Mutating a minibinder against a Chloroflexota DUF3368 domain-containing protein

The target is a DUF3368 domain-containing protein from Chloroflexota.

Target sequence: MSAVSNASPLIALARIGRFTLLHDLFDYILVPVAVWQEVVAQGTDRPGSAECEAAADAGWLECQAIQDTWAATLLQAHLGPGESEVIVLARESSAEWLLMDDDLGRAYALRLGLPVKGTVGILVAASHAGLIQDLQEALDALRLEGFRISDHLYSRVLREARHAGLG

Starting binder sequence: QRERFTFFDWAAKNDPELAEFYERNGGYVAILVEDLRSVLTPEQFASLDIDPDAKAVDLDDLDFSDFSDETLQRIADKLMGR

Computed backbone of the complex, before any changes:
Amino acid sequence: MSAVSNASPLIALARIGRFTLLHDLFDYILVPVAVWQEVVAQGTDRPGSAECEAAADAGWLECQAIQDTWAATLLQAHLGPGESEVIVLARESSAEWLLMDDDLGRAYALRLGLPVKGTVGILVAASHAGLIQDLQEALDALRLEGFRISDHLYSRVLREARHAGLG
Amino acid sequence: QRERFTFFDWAAKNDPELAEFYERNGGYVAILVEDLRSVLTPEQFASLDIDPDAKAVDLDDLDFSDFSDETLQRIADKLMGR
Repeated sequence: MSAVSNASPLIALARIGRFTLLHDLFDYILVPVAVWQEVVAQGTDRPGSAECEAAADAGWLECQAIQDTWAATLLQAHLGPGESEVIVLARESSAEWLLMDDDLGRAYALRLGLPVKGTVGILVAASHAGLIQDLQEALDALRLEGFRISDHLYSRVLREARHAGLG
Repeated sequence: QRERFTFFDWAAKNDPELAEFYERNGGYVAILVEDLRSVLTPEQFASLDIDPDAKAVDLDDLDFSDFSDETLQRIADKLMGR
């Protein structure tokens, strides 16, 4: 199961020390050049930089240039370079998932029929797979690091996790 | 008790395909503001009080309490490309 990731999920999971969930859930991660430059090349000593380099060295994350630069240019009328290239790369690679937190990028991906998960969705999937023992602790760690999670989303995902765990 | 209507809760009761889509996407669904404009009257759209600069919004940040099931279904259909 493969995924193409934008910068935000990589950085957010790195900040809470759970970057390897990406490997456990998706087997293989692609990142476009714009995302690699944001997280690794321009993110020296920041969360996600060392983690992406280690994942690439280990062979489960790859930086891959898009081919259809015209499509990315058209998307950049509305989206940042990272989001634009994630969408294009996901189509070119037939990736099963896009990993993205930005509302506009997610909305465009959904309009194009591309499945998308955000960082909260990744943690929920990890909890369902038994990779996280305490989903609330992980969500609280994200909030402590400045990741915005609405109160209604926080409450709903924890309520649903309790029902699944009890059922 | 429950203080706020959510599009998620409406989808769980009324549109099983959309409810499954919510679940696959981690419980979070965003829609383009232009798509909302395309299926709502100007009065309905204005009632949502969306930030004028926003181009997309989380559906569950919006208050649909006064919207008919027919209107909510039009939003769902637009979101799902139906």

All structures and effects on binding described here come from computational predictions of the complex, not from measurements.

1. The binder mutations p.Tyr28Phe and p.Leu32Val together are predicted to impair binding. In the starting design, loop residue Tyr28 hydrogen-bonds to target Asp103 and lies against Arg106, while Leu32, on the first strand, rests on target Ala107, Tyr108 and Arg111. The variant cannot be placed reliably on the target. Either the missing hydroxyl or the shorter hydrophobic side chain could be responsible, and the starting design is kept.

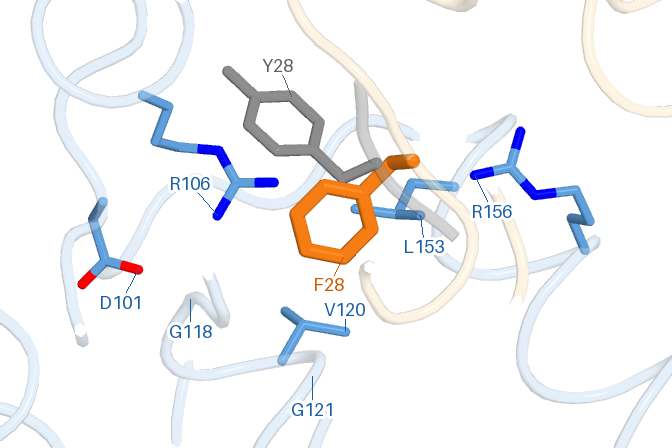
Binder mutation p.Tyr28Phe, with the old side chain gray, the new one orange and target residues, including Arg106 and Leu153, blue. Dashes in these pictures mark polar contacts in a single prediction; only those that persist from model to model count as bonds in the text.

2. With p.Phe8Trp and p.Ile31Val, predicted affinity is essentially unchanged. On the binder's first helix, the larger ring keeps phenylalanine's contact with target Arg156 and extends to Glu160. Binder Asp9 gains a salt bridge to target Arg156, but the binder's Gly27 backbone loses its hydrogen bond there, perhaps an even trade. Either residue at binder position 31 only grazes target Ala107. Neither mutation is retained.

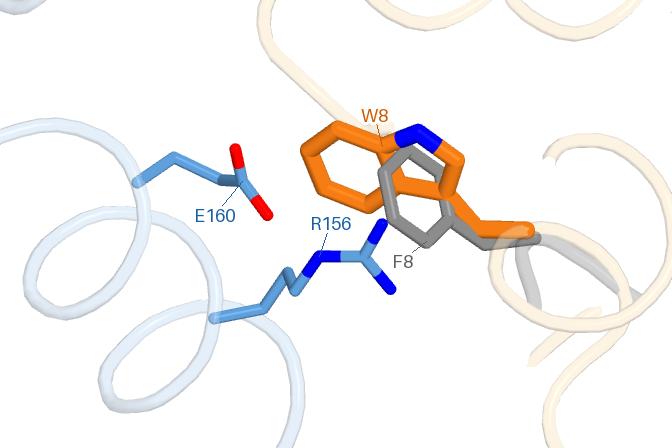
Mutation p.Phe8Trp beside target Arg156 and Glu160.

3. On its own, p.Gly27Gln is predicted to be neutral. This binder loop position hydrogen-bonds to target Arg156 through its backbone, which glutamine can also do, and the new side chain reaches target Val157. Salt bridges to target Arg159 appear elsewhere while other contacts fall away. With no net advantage, glycine stays.

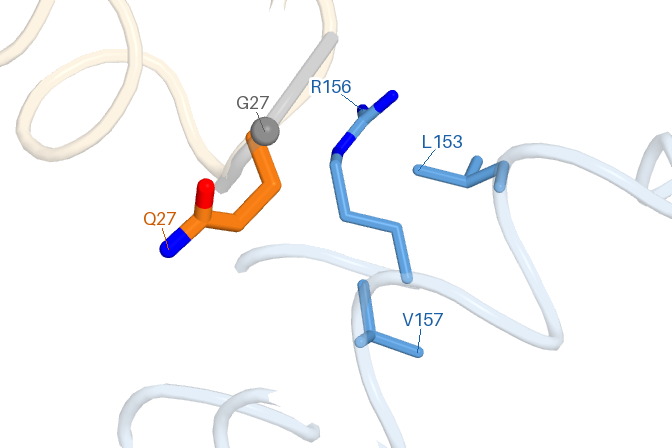
Mutation p.Gly27Gln with target Leu153, Arg156 and Val157.

4. The design carrying p.Ala30Lys and p.Asp58Ala ranks far worse and is discarded. Binder Ala30, on the first strand, sits against target Asp103, whereas Asp58, on the second, only brushes target Asp103 and His152. Lysine might seem a natural partner for aspartate, but no dependable complex emerges. Crowding at position 30 is plausible, although the two mutations are not separated.

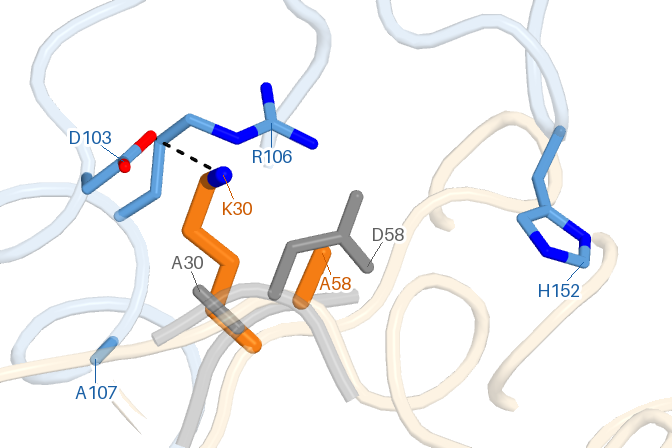
Mutations p.Ala30Lys and p.Asp58Ala with target Asp103, Arg106, Ala107 and His152.

5. Combining p.Arg24Ala and p.Glu34Gln leaves the ranking about where it was. Binder residue 24, in the second helix, bonds to target Lys117 through its backbone, so alanine serves too. In the third helix, Gln34 gives up glutamate's salt bridge to target Arg111, suggesting that this pairing is dispensable. The starting sequence remains the best design so far.

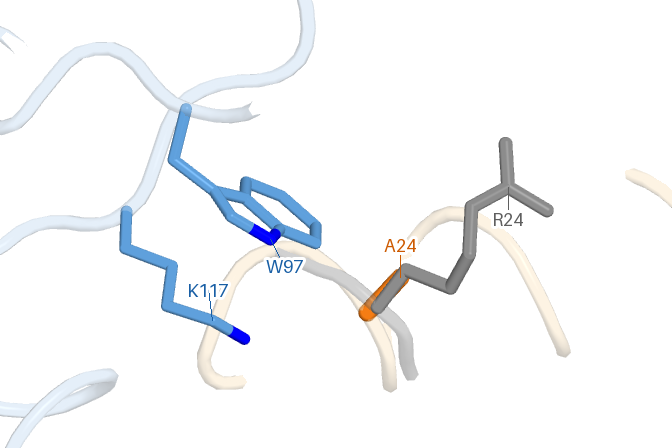
Mutation p.Arg24Ala near target Trp97 and Lys117.

6. Predicted affinity decreases sharply with p.Ala30Arg and p.Ala56Asn, and both are dropped. Both binder alanines lie on strands and touch target Asp103, with Ala56 also meeting target Leu104. The variant has no trustworthy docked arrangement. Methyl groups probably let these strands approach the target helix more closely than larger side chains allow.

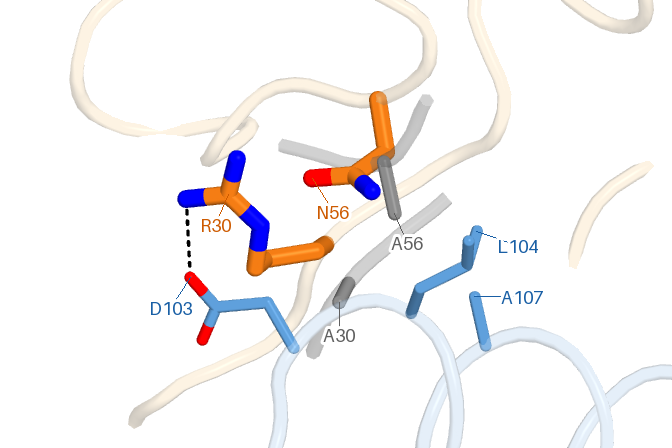
Mutations p.Ala30Arg and p.Ala56Asn with target Asp103, Leu104 and Ala107.

7. The pair p.Ala56Leu and p.Val57Ala is predicted to be strongly deleterious and is not kept. On the binder's second strand, Ala56 nestles against target Asp103 and Leu104, while Val57 hardly reaches the target. Placement of the variant is again uncertain. Leucine would suit target Leu104 chemically, so its bulk is the likelier problem, though the loss of valine may contribute.

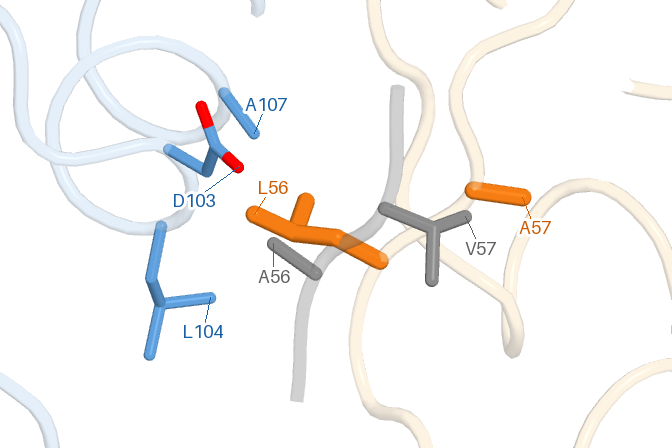
Mutations p.Ala56Leu and p.Val57Ala beside target Asp103, Leu104 and Ala107.

8. Introducing p.Phe8Leu and p.Asn25His makes little difference to predicted binding. Binder Leu8 still leans on target Arg156. In the second helix, His25 preserves asparagine's hydrogen bond to the backbone of target Val116 and adds packing against that residue, Trp97, Leu110 and Pro115. The contacts do not explain why this broader surface brings no gain, and neither change is adopted.

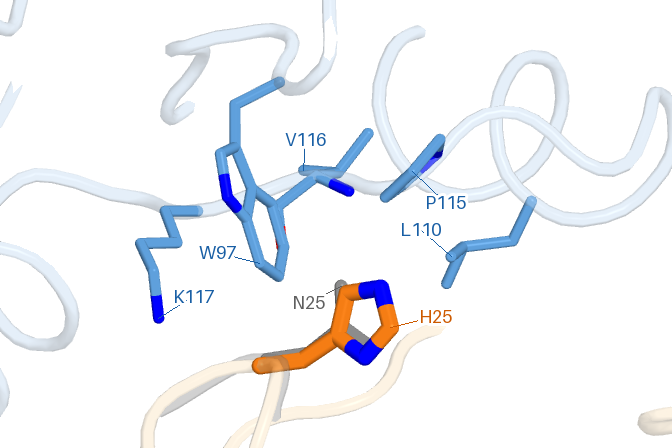
Mutation p.Asn25His among target Trp97, Leu110, Pro115 and Val116.

9. Together, p.Phe8Tyr and p.Leu32Phe are predicted to improve binding, giving a new best design so far. Binder Phe32 keeps leucine's contacts with target Ala107, Tyr108 and Arg111 and also reaches Leu104, while Tyr8 stays against target Arg156. Elsewhere, binder Glu3 and Arg4 engage target Arg159 and His152, and binder Arg24 and Glu34 lose their polar links. Fuller coverage of a largely hydrophobic patch by the Phe32 ring is an attractive explanation, but neither mutation is tested alone.

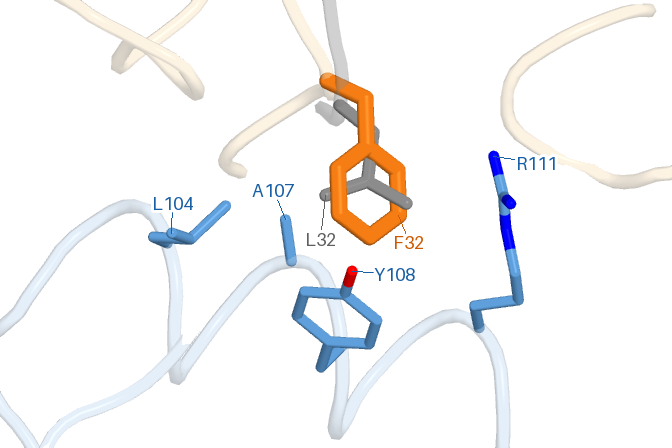
Mutation p.Leu32Phe with target Leu104, Ala107, Tyr108 and Arg111.

10. Adding p.Ala30Ser increases predicted affinity, and it is carried forward. Binder Ala30 offered only packing, against target Asp103 and Ala107. Serine stays against target Asp103 and hydrogen-bonds to both it and Arg106. As the only change, it earns the credit, probably because a hydroxyl satisfies these charged neighbours while taking little extra room.

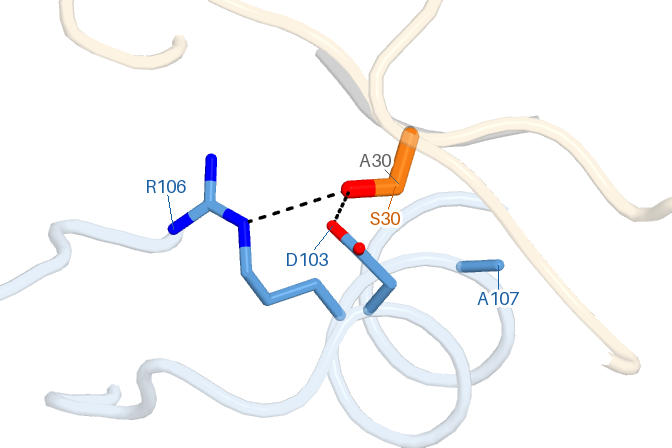
Mutation p.Ala30Ser beside target Asp103, Arg106 and Ala107.

11. With p.Ser30Glu and p.Phe32Met, the design ranks far worse than the best design so far and is set aside. Binder Glu30 forms a salt bridge with target Arg106, but replaces serine's hydrogen bond to target Asp103 with a close approach of negative charges. Binder Met32 loses the ring's contact with target Leu104. Repulsion, crowding and reduced packing may all contribute.

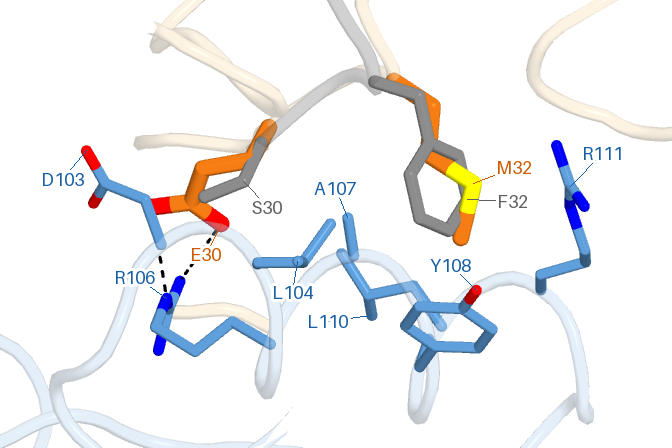
Mutations p.Ser30Glu and p.Phe32Met with target Asp103, Leu104, Arg106 and Tyr108.

12. Mutations p.Glu3Asp and p.Ala56Arg are predicted to impair binding severely, and neither is kept. Binder loop residue Glu3 had paired with target Arg159, and Ala56 had fitted against target Asp103 and Leu104. No convincing binding mode remains. The shorter acid may lose its reach, but suspicion falls mainly on arginine, since every enlargement of position 56 has accompanied the same result.

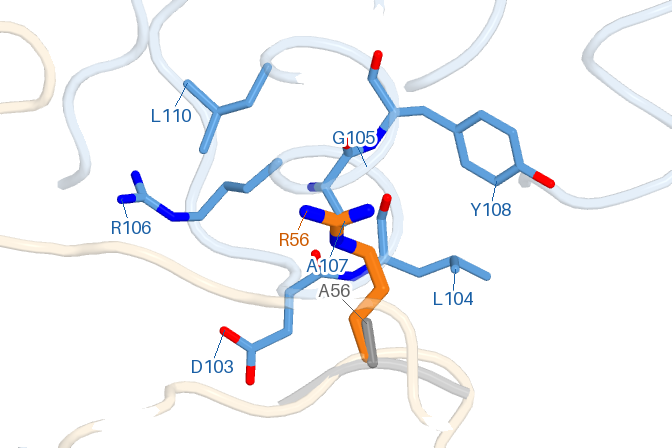
Mutation p.Ala56Arg, with the variant superimposed on the earlier design's pose, near target Asp103, Leu104 and Ala107.

13. The combination of p.Phe21Leu and p.Tyr28Ser is predicted to be beneficial and becomes the best design so far. Leu21, on the binder's second helix, preserves the contact with target Leu110. Binder Ser28 keeps the backbone hydrogen bond to target Arg106, but loses tyrosine's packing and its bonds to the backbone of target Gly118 and Gly121. Binder Asp58 and Asp61 also come close to the like-charged target Asp103. These contacts do not account for the gain, though the ring at 28 is evidently dispensable here.

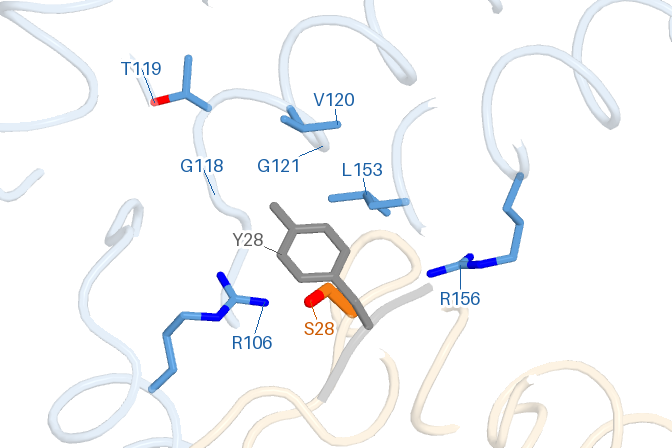
Mutation p.Tyr28Ser with target Arg106, Gly118, Gly121 and Leu153.

14. Predicted affinity decreases with p.Asp60His, so aspartate stays. Either side chain in this binder loop rests on target His152, but the variant loses the backbone hydrogen bond from binder Gly27 to target Arg156, despite gains elsewhere. That loss may matter, as may removing a negative charge near an arginine that Asp60 paired with in the starting design.

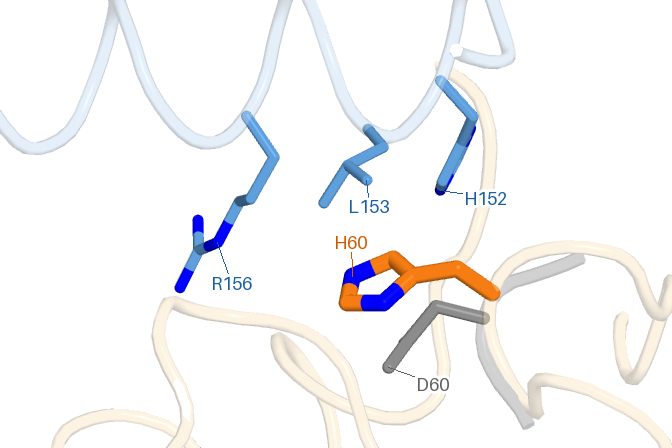
Mutation p.Asp60His near target His152, Leu153 and Arg156.

15. A design with p.Gly26Ile and p.Ser28Asn ranks worse and goes no further. Binder Gly26 only skimmed the surface, whereas isoleucine presses against target Gly121 and Val124, and binder Asn28 retains the backbone bond to target Arg106. The contacts offer no clear cause. One possibility is that this loop needs a conformation that is easy for glycine and strained for a branched residue.

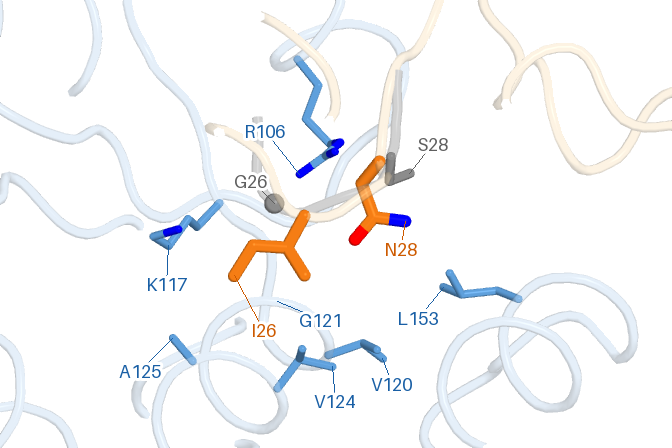
Mutations p.Gly26Ile and p.Ser28Asn with target Arg106, Gly121 and Val124.

16. Pairing p.Tyr8Trp with p.Leu21Ala is predicted to be deleterious, and both are rejected. Binder Trp8 still meets target Arg156 but loses tyrosine's packing and hydrogen bond with Glu160. Binder Ala21 no longer reaches target Leu110, and the Gly27 backbone bond also disappears. Since tryptophan was tolerated in design 2, the lost hydrophobic contact at 21 is a reasonable, unproven suspect.

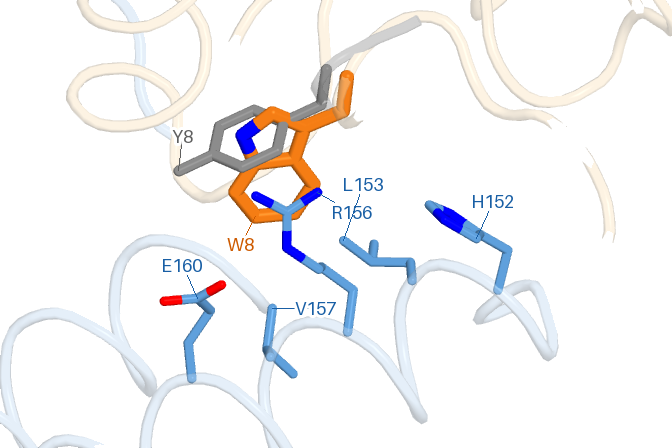
Mutation p.Tyr8Trp with target Arg156, Val157 and Glu160.

17. With p.Arg4Pro and p.Val29Ile, the design ranks better, and both loop mutations are carried forward. Binder Arg4 had no persistent contact at this stage, whereas proline settles against target Ser155 and may stiffen the loop. Binder Ile29, like valine, only skirts target Arg106 and Leu110. The gain, which cannot be assigned to either mutation, comes even though target Glu160 loses its hydrogen bond to binder Tyr8 and now lies near binder Asp9.

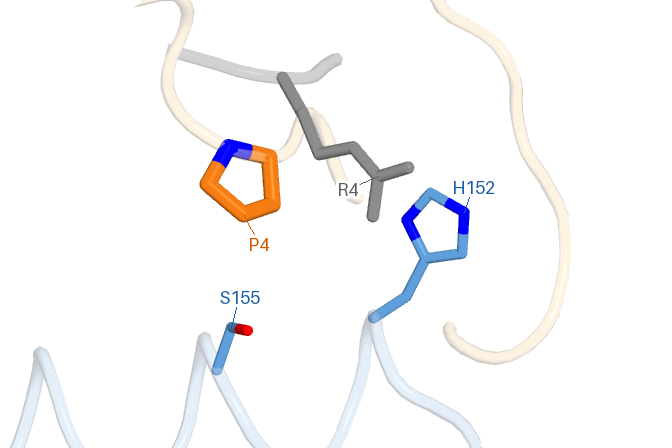
Mutation p.Arg4Pro beside target His152 and Ser155.

18. Mutations p.Val57Ala and p.Asp63Ser are predicted to be neutral and are not adopted. Binder position 57 remains marginal to target Asp103, and loop position 63 loses only a glancing contact with target His152. Tolerance of p.Val57Ala here suggests that p.Ala56Leu caused the large decline in design 7, although the backgrounds differ.

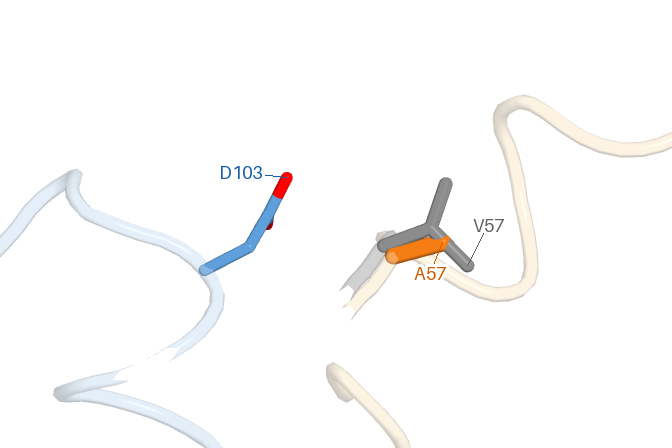
Mutation p.Val57Ala near target Asp103.

The overall best is design 17, which ranks far better than the start and has a confidently predicted interface. It carries p.Arg4Pro, p.Phe8Tyr, p.Phe21Leu, p.Tyr28Ser, p.Val29Ile, p.Ala30Ser and p.Leu32Phe.

Its sequence: QREPFTFYDWAAKNDPELAELYERNGGSISIFVEDLRSVLTPEQFASLDIDPDAKAVDLDDLDFSDFSDETLQRIADKLMGR

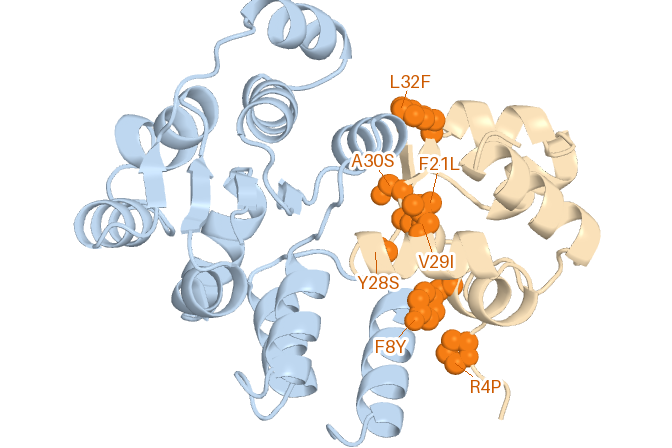
The whole final complex, with the target pale blue, the binder pale orange and side chains that differ from the start as orange spheres.

The predictions favor a binder whose strands fit closely against the target helix spanning Asp103 to Arg111. That means a small hydrogen-bonding serine at binder position 30 for target Asp103 and Arg106, and alanine at 56 against target Asp103 and Leu104. Paired mutations also support phenylalanine at binder position 32, covering target Leu104, Ala107, Tyr108 and Arg111, and a hydrophobic residue at 21 long enough to reach target Leu110. Binder Asp35 adds a salt bridge to target Arg111.

Around this core, the favored design uses hydrogen bonds involving backbone atoms, from binder residues 25, 27 and 28 to target Val116, Arg156 and Arg106, respectively. Binder Pro4 meets target Ser155, and a sizeable side chain at binder position 8, here tyrosine, lies on target Arg156.

The predictions argue most strongly against long charged residues at binder position 30 and larger residues at 56, though these were all tried in pairs. They also favor keeping binder Asp60 and, less certainly, Gly26. Extra peripheral contacts often bring no predicted benefit, so fit against the central helix appears to deserve attention first.